# A nanobody interface on aminoglycoside nucleotidyltransferase

The starting design is a 115-residue nanobody (VHH) that sits against a bacterial aminoglycoside nucleotidyltransferase using all three CDR loops and part of its framework.

Target sequence: MKSEDVLQIVTWLERAEIPVWLDGGWGVDALLSQQTRSHSDLDLVVRLEDAGQIEQTLAIYQFAIILNELPTRFVMKDANCRSVDFHTVQQDSSGQLIQVLQDGSPFHYPQDSLAGQGRIDSNVISCITPEAQMLCHTGYNPQAKDIHDVRLLQQYFNLPLPEEYVGVVTGSE

Starting binder sequence: QLQLVESGGGLVQAGGSMRLSCAASRNIVNQQVGWHRQAPGKQRELVAKIVRSSTYYADSVKGRFTISRDNTKNTVYLQMNSLKVEDTAVYYCAAIVFRGGRAYWGQGTQVTVSS

Structure prediction before any mutation:
């Protein structure tokens, strides 16, 4: 997934009036305004209510759903193996931003998690915040790419390390 | 595959206490772990969840139930105090990978609260 692919996909969705927020590895690099590693796919946060319109919009460009785990998420892929992982969000009854997980439980996003802003190839793009990014790296066993991203989030934004990363981020790259 | 085994269920009188255990087949220190319950004829509901050092409780159990973990034993506990007849259910442990990973469920343990 190249930076041009990211910008193209985001542009198609924004032209359809679908708000999207960069998440995952491209989201971290956007917040840093530089590409720090290669990325195989694109992660986006989207409103759950937009899932049908997203499917219809990207079907025009030969994307198809290859994984449906709604309401949690879905994955779309095109003929060129470009893969977009859509993480859905919605408001609960108190107005807080949540993602409903596969066990039916809510994951609570921090306040203002959709207020992030970054740059891809000098283009301003909406992202989840550094705080939301750090939280989203928790709840599973870290891989090398996660350790890389978490180190950058800590260093650039002065965020405390999650427990999973204490002792694995120390010492070097 | 991750396996979860619940234990500690049984019969208890109202006002009593009970501790449930969820033993994992591998390290779950970084997993989100929840206790759910299903009463007869009802849908399964989240009772308590532990995510890193943060905990969540359903309103119906807040102040009475405590979730905790022992990472050296790969075990999550549910301490249930001041039990009520309406707490009668099959209690299930679930572990999930955050951000759309699959949920792993235990087989369940019966808790019966008699009046």
């Amino acid at each position: 997934m190249k930076s041009e692919d990211v910008l193209q996909i985001v542009t198609w969705l924004e032209r359809a009036e679908i708000p999207v927020w960069l998440d995952g590895g491209w989201g971290v690099d956007a917040l840093l305004s530089q590409q720090t590693r290669s990325h195989s796919d694109l992660d986006l946060v989207v409103r759950l209510e937009d899932a049908g319109q997203i499917e219809q919009t990207l079907a025009i460009y030969q994307f198809a759903i290859i994984l449906n785990e709604l309401p949690t998420r879905f994955v779309m892929k095109d003929a060129n193996c470009r893969s977009v992982d859509f993480h859905t969000v919605q408001q609960d009854s108190s107005g807080q931003l949540i993602q409903v997980l596969q066990d039916g439980s809510p994951f609570h996003y921090p306040q203002d998690s959709l207020a992030g802003q970054g740059r891809i190839d000098s283009n301003v793009i909406s992202c989840i915040t550094p705080e939301a990014q750090m939280l989203c790296h928790t709840g599973y066993n870290p891989q090398a790419k996660d350790i890389h991203d978490v180190r950058l989030l800590q260093q650039y934004f002065n965020l405390p390390l999650p427990e999973e990363y204490v002792g694995v981020v120390t010492g070097s790259e | 595959q991750l396996q979860l085994v619940e234990s500690g269920g049984g019969l208890v009188q109202a006002g009593g206490s009970m501790r449930l255990s969820c033993a994992a087949s591998r390290n779950i220190v970084n997993q989100q772990v929840g206790w759910h319950r299903q009463a007869p004829g009802k849908q399964r509901e989240l009772v308590a969840k532990i995510v890193r050092s943060s905990t969540y409780y359903a309103d119906s159990v807040k102040g009475r139930f405590t979730i905790s973990r022992d990472n050296t034993k790969n075990t999550v506990y549910l301490q249930m105090n001041s039990l009520k007849v309406e707490d009668t259910a099959v209690y299930y442990c679930a572990a999930i990978v955050f951000r759309g990973g699959r949920a792993y469920w235990g087989q369940g343990t019966q808790v019966t609260v008699s009046s």

All structures and binding effects here are computed predictions, and none has been measured. Residues are numbered sequentially along each chain, without an antibody numbering scheme.

In CDR1, binder Asn30 makes a backbone-to-backbone hydrogen bond with target Tyr140. In CDR2, Lys49 hydrogen-bonds to target Ser105 and Arg52 rests against target Glu164. CDR3 sets Ile96 against target Leu101 and Asp103, Phe98 against target Phe107 and Cys136, and Arg99 in a salt bridge with target Asp23. Framework residues His36 and Trp105 also lean on target Asp103.

Each mutant is built on and compared with the baseline, the best design up to that point.

## CDR1 and the target's Tyr140 loop

Asn30Gln is predicted to be an affinity-reducing change. Besides its backbone bond, binder Asn30 hydrogen-bonds to target Asn141 and lies against Tyr140 and Glu164. Glutamine carries the same amide one carbon farther out, which may spoil that fit, although the mutant cannot be placed reliably.

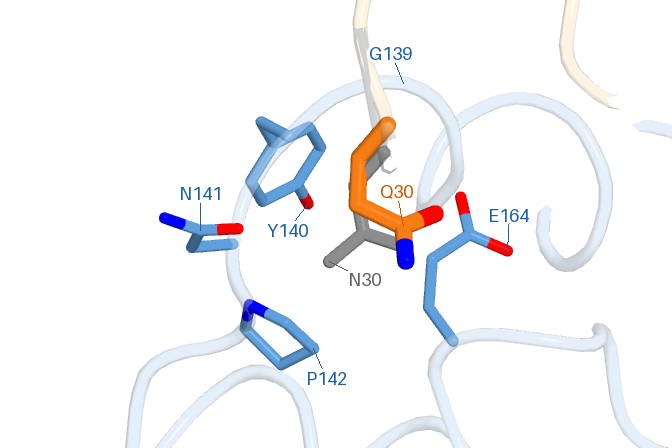
Asn30Gln beside target Tyr140, Asn141 and Glu164, with the old side chain gray, the new one orange and target residues blue. These views use one predicted model apiece and draw its polar contacts as dashes; a bond that most other predictions lack is treated as absent in the text.

## CDR2 near target Glu164

With Arg52Trp, binding is expected to decrease relative to the baseline. Binder Arg52 lays a flexible, positive side chain against target Glu164. A rigid double ring may be hard to accommodate there, but no dependable model of the complex shows this.

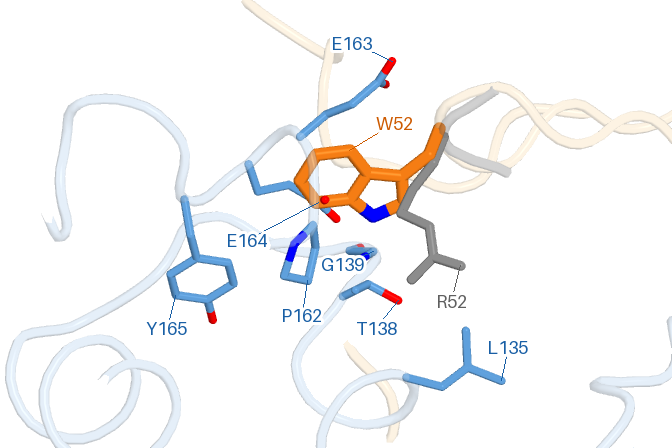
Arg52Trp laid onto the earlier design's pose, near target Pro162, Glu163 and Glu164.

For Arg52Asp, the prediction is unfavorable. The mutant's binding geometry is uncertain. Aspartate is probably too short to reproduce the arginine's contact, and it brings a negative charge toward target Glu163 and Glu164.

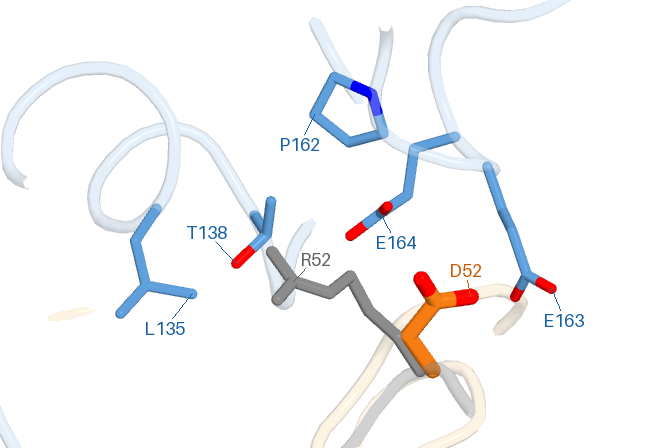
Arg52Asp laid onto the earlier design's pose, near target Thr138, Glu163 and Glu164.

## CDR3 around target Asp23 and Cys136

Introduced into the binder, Arg99Tyr lowers the predicted affinity. Binder Arg99 pairs with target Asp23 while lying along His87 and Cys136. The tyrosine's placement is unresolved, but a neutral ring cannot supply that salt bridge.

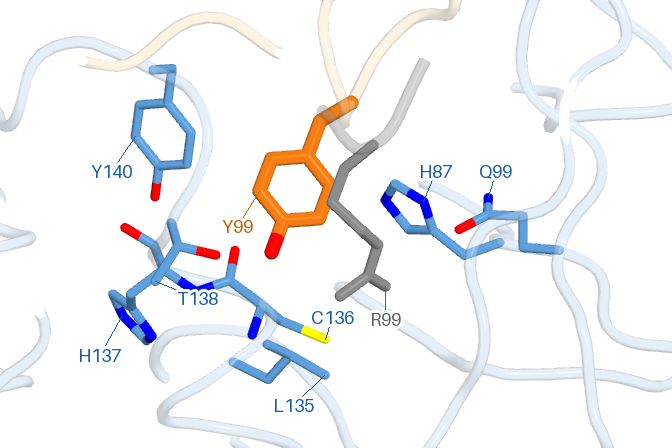
Arg99Tyr laid onto the earlier design's pose, near target His87, Cys136 and Tyr140.

In the presence of Arg99Asn, modelled binding appears greatly diminished. Again no trustworthy pose emerges. Asparagine gives up both charge and length, so it plausibly loses the link to target Asp23 along with the surrounding packing.

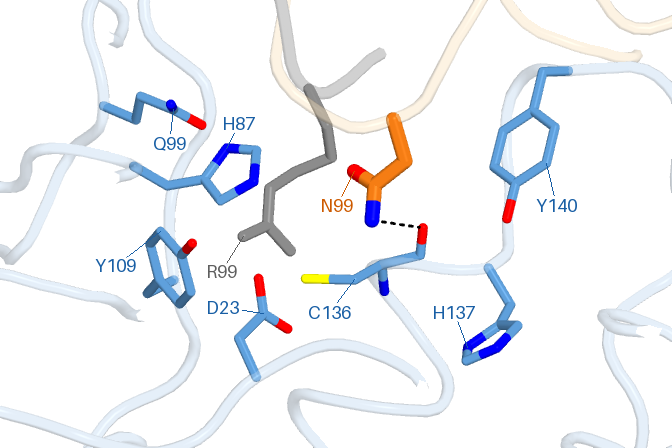
Arg99Asn among target Asp23, His87, Tyr109 and Cys136.

Phe98Val is computed to be an affinity-enhancing change, and this mutant becomes the baseline. Binder Phe98 lies against target Phe107 and Cys136, whereas valine only grazes Tyr140. The neighboring binder Arg99, however, gains a contact with target Tyr140. The smaller, beta-branched residue may let the loop settle better, since its own contacts do not explain the gain.

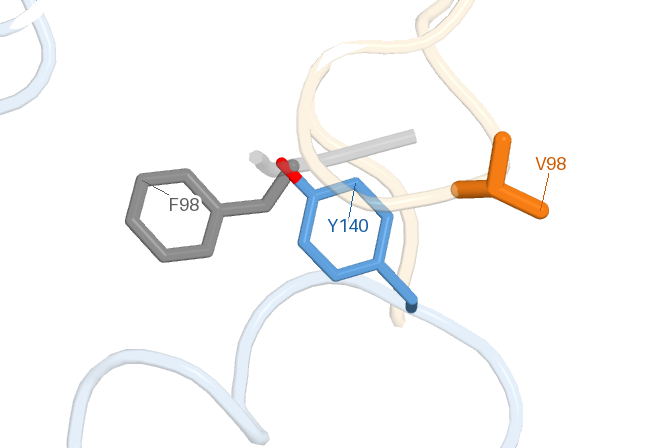
Phe98Val beside target Tyr140, with the old binder laid onto the new pose.

## CDR2 and the target's glutamate pair

With Ser54Arg, binding is expected to increase greatly, and the mutation joins Phe98Val in the baseline. Binder Ser54 has no consistent contact with the target. Arginine reaches target Thr138 and forms salt bridges with both Glu163 and Glu164, a charge match that likely drives the gain. Elsewhere, binder His36 gains a hydrogen bond to target Asp103 and the binder's Ser53 backbone gains one to target Glu163, while binder Lys49 loses its packing against target Ser105.

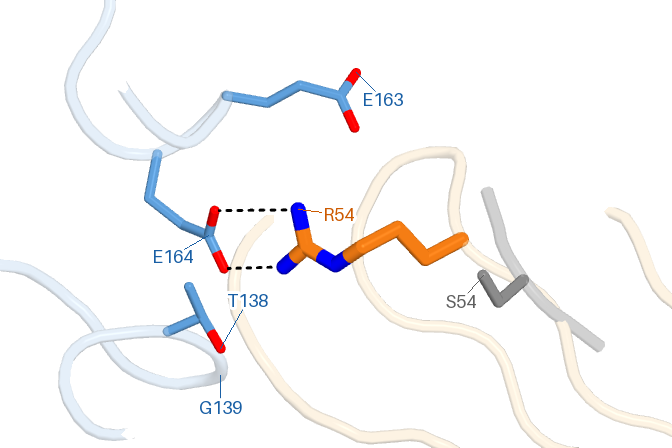
Ser54Arg beside target Thr138, Glu163 and Glu164.

## CDR3 from target Gln102 to Asp23

For Ala103Val, the prediction is strongly unfavorable. Binder Ala103 fits against target Gln102 and Asp103, but valine keeps only the Gln102 contact. Both newly gained hydrogen bonds disappear, as does the salt bridge from binder Arg54 to target Glu163, although binder Lys49 regains its packing. The extra bulk may shift the whole nanobody enough to disturb CDR2.

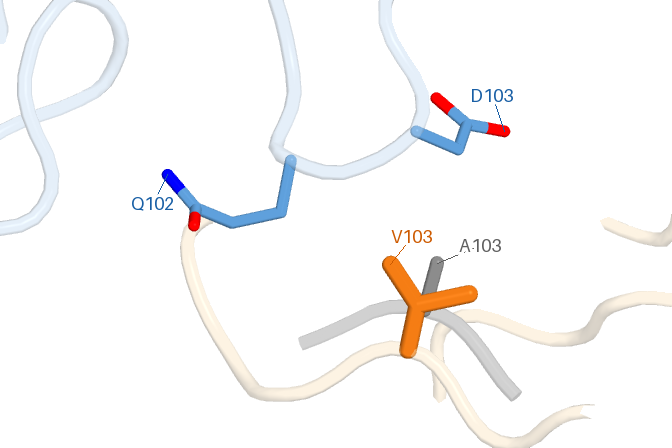
Ala103Val beside target Gln102 and Asp103.

Introduced into the binder, Arg99Lys severely compromises predicted affinity. Lysine keeps the salt bridge to target Asp23 and the contacts with Cys136 and Tyr140. It loses the arginine's contact with target His87 and hydrogen bond to Tyr109, and binder His36 loses its bond to target Asp103. Charge alone seems insufficient here: the site probably also uses arginine's flat guanidinium group and its several hydrogen-bond donors.

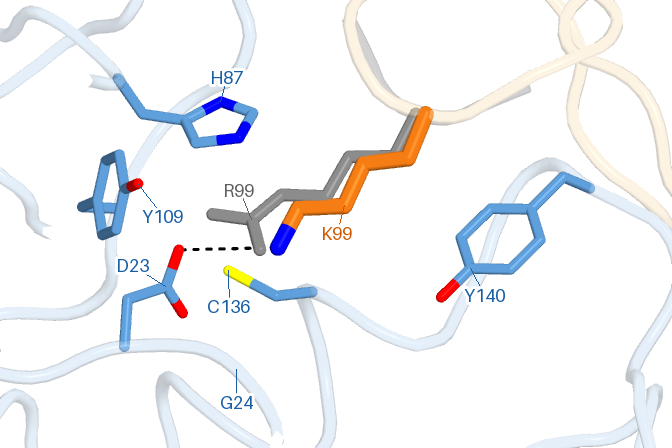
Arg99Lys among target Asp23, His87, Tyr109 and Tyr140.

In the presence of Arg99Tyr, now on the Phe98Val+Ser54Arg baseline, computed binding appears sharply diminished. As before, the mutant has no reliable pose. An aromatic ring and hydroxyl apparently cannot replace arginine's combined hold on target Asp23, His87 and Tyr109.

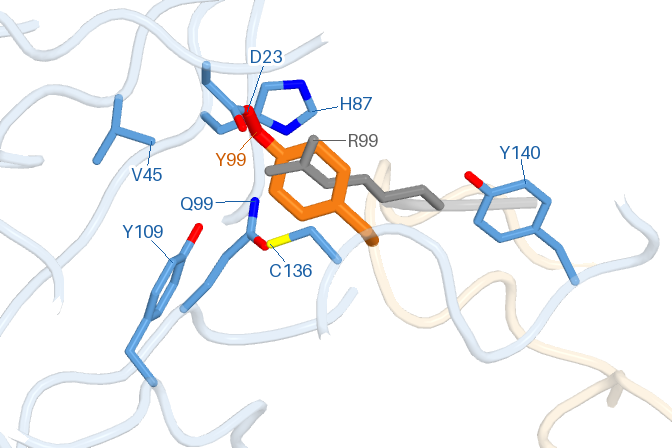
Arg99Tyr among target Asp23, Val45, His87 and Tyr109.

## CDR2 and the rim of the interface

Arg52Gln is predicted to be a strongly affinity-reducing change. In this baseline, binder Arg52 lies against both target Glu163 and Glu164. Glutamine may offer too little surface to cover them, though the mutant's position is too uncertain to confirm it.

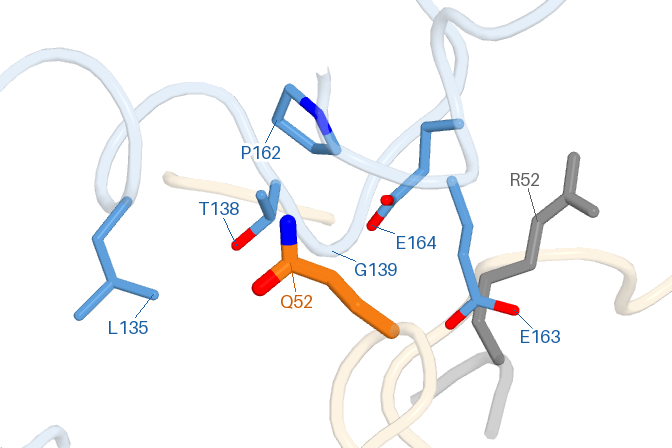
Arg52Gln laid onto the earlier design's pose, near target Thr138, Glu163 and Glu164.

With Arg102Gly, binding is expected to fall below the baseline. Binder Arg102 only brushes target Gln102, and glycine makes similarly marginal contact with target Glu69 and Gln102, while binder Lys49 regains packing against target Ser105. These contacts do not explain the loss. Glycine may make CDR3 more flexible and so costlier to order.

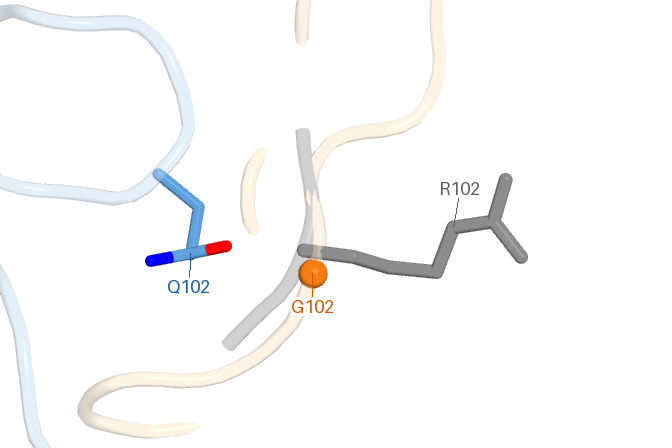
Arg102Gly beside target Gln102.

For Tyr56Asp, the prediction is favorable, and the mutation is carried into the baseline. Old and new side chains both scarcely reach target His108, so the benefit may be indirect. Binder Gln32 takes over from Lys49 in hydrogen-bonding to target Ser105. Binder Ile96 gains contact with target Gln102 and binder Val98 with target Phe107, while binder Arg99 loses contact with target Tyr140. Together these suggest a small reseating of the nanobody.

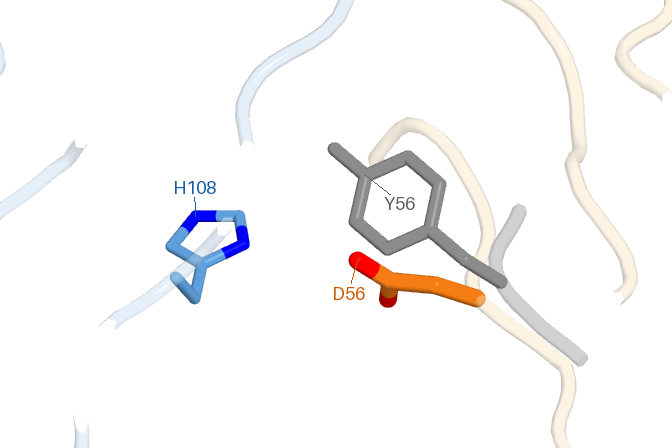
Tyr56Asp beside target His108.

## CDR3 and the target's Leu101 to Asp103 segment

Introduced into the binder, Ile96Phe gives a much lower predicted affinity. Binder Ile96 nestles against target Leu101, Gln102 and Asp103, whereas phenylalanine meets only Asp103. Binder Gln32 and Leu46 also lose their contacts with target Ser105, and binder Lys49 loses a hydrogen bond to the target's Pro106 backbone. The ring probably fits poorly and pushes this face away.

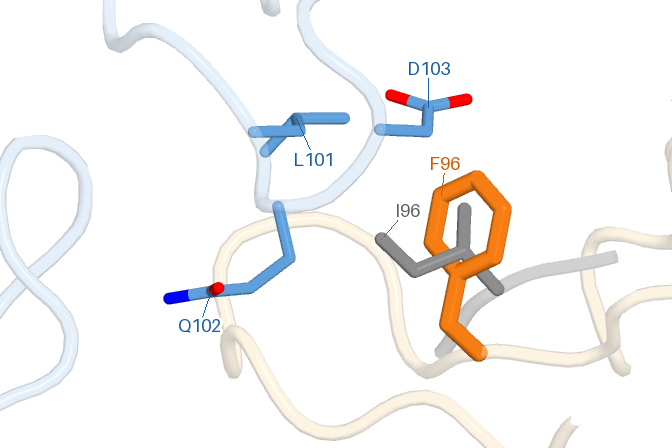
Ile96Phe beside target Leu101, Gln102 and Asp103.

## CDR2 along target Glu163 and Glu164

In the presence of Arg52Tyr, modelled binding appears essentially unaffected, and the baseline keeps arginine. Tyrosine preserves the packing against target Glu163 and Glu164. However, binder Asn30 loses contact with target Glu164, and target Glu163 loses its bond to the binder's Ser53 backbone and its salt bridge with binder Arg54. On this baseline at least, position 52 seems to need suitable shape more than charge.

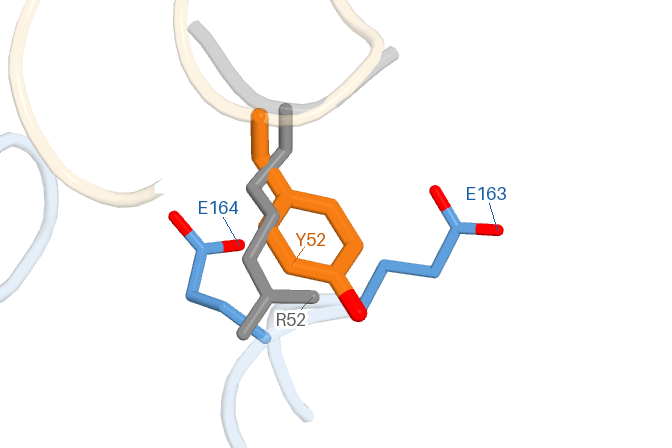
Arg52Tyr beside target Glu163 and Glu164.

Arg54Leu is computed to be a strongly affinity-reducing change. Leucine makes no lasting target contact, giving up the packing against target Thr138 and both glutamate salt bridges. Binder Arg52 picks up a salt bridge to target Glu163, which apparently cannot compensate.

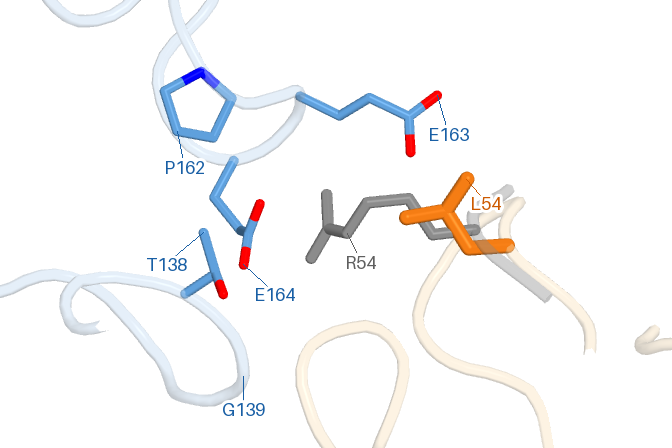
Arg54Leu beside target Thr138, Glu163 and Glu164.

## The whole interface

The best design is Ser54Arg+Tyr56Asp+Phe98Val. It is predicted to bind far better than the start, and its interface is modelled with confidence.

Final binder sequence: QLQLVESGGGLVQAGGSMRLSCAASRNIVNQQVGWHRQAPGKQRELVAKIVRSRTDYADSVKGRFTISRDNTKNTVYLQMNSLKVEDTAVYYCAAIVVRGGRAYWGQGTQVTVSS

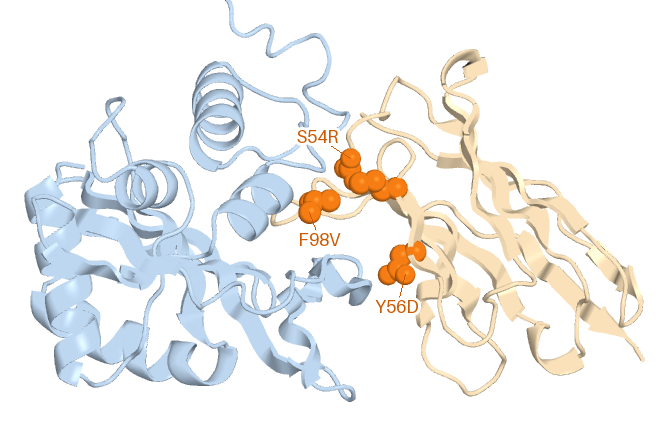
The final complex, with the target pale blue, the binder pale orange and the side chains that differ from the start as orange spheres.

The predictions favor two binder arginines facing acidic parts of the target: Arg54 against target Glu163 and Glu164, and Arg99 against target Asp23, His87 and Tyr109. Around them, they favor compact side chains in CDR3 (Ile96, Val98 and Ala103), the short amide of binder Asn30 at the target's Tyr140 loop, and aspartate over tyrosine at binder position 56. Binder position 52 does best with a side chain that can lie along the glutamate pair, either arginine or tyrosine.

In the binder, the predictions argue against extra bulk at 96 or 103, glutamine at 30, glycine at 102, and tryptophan, aspartate or glutamine at 52. They also disfavor serine or leucine at 54 and every replacement tried at 99, even lysine.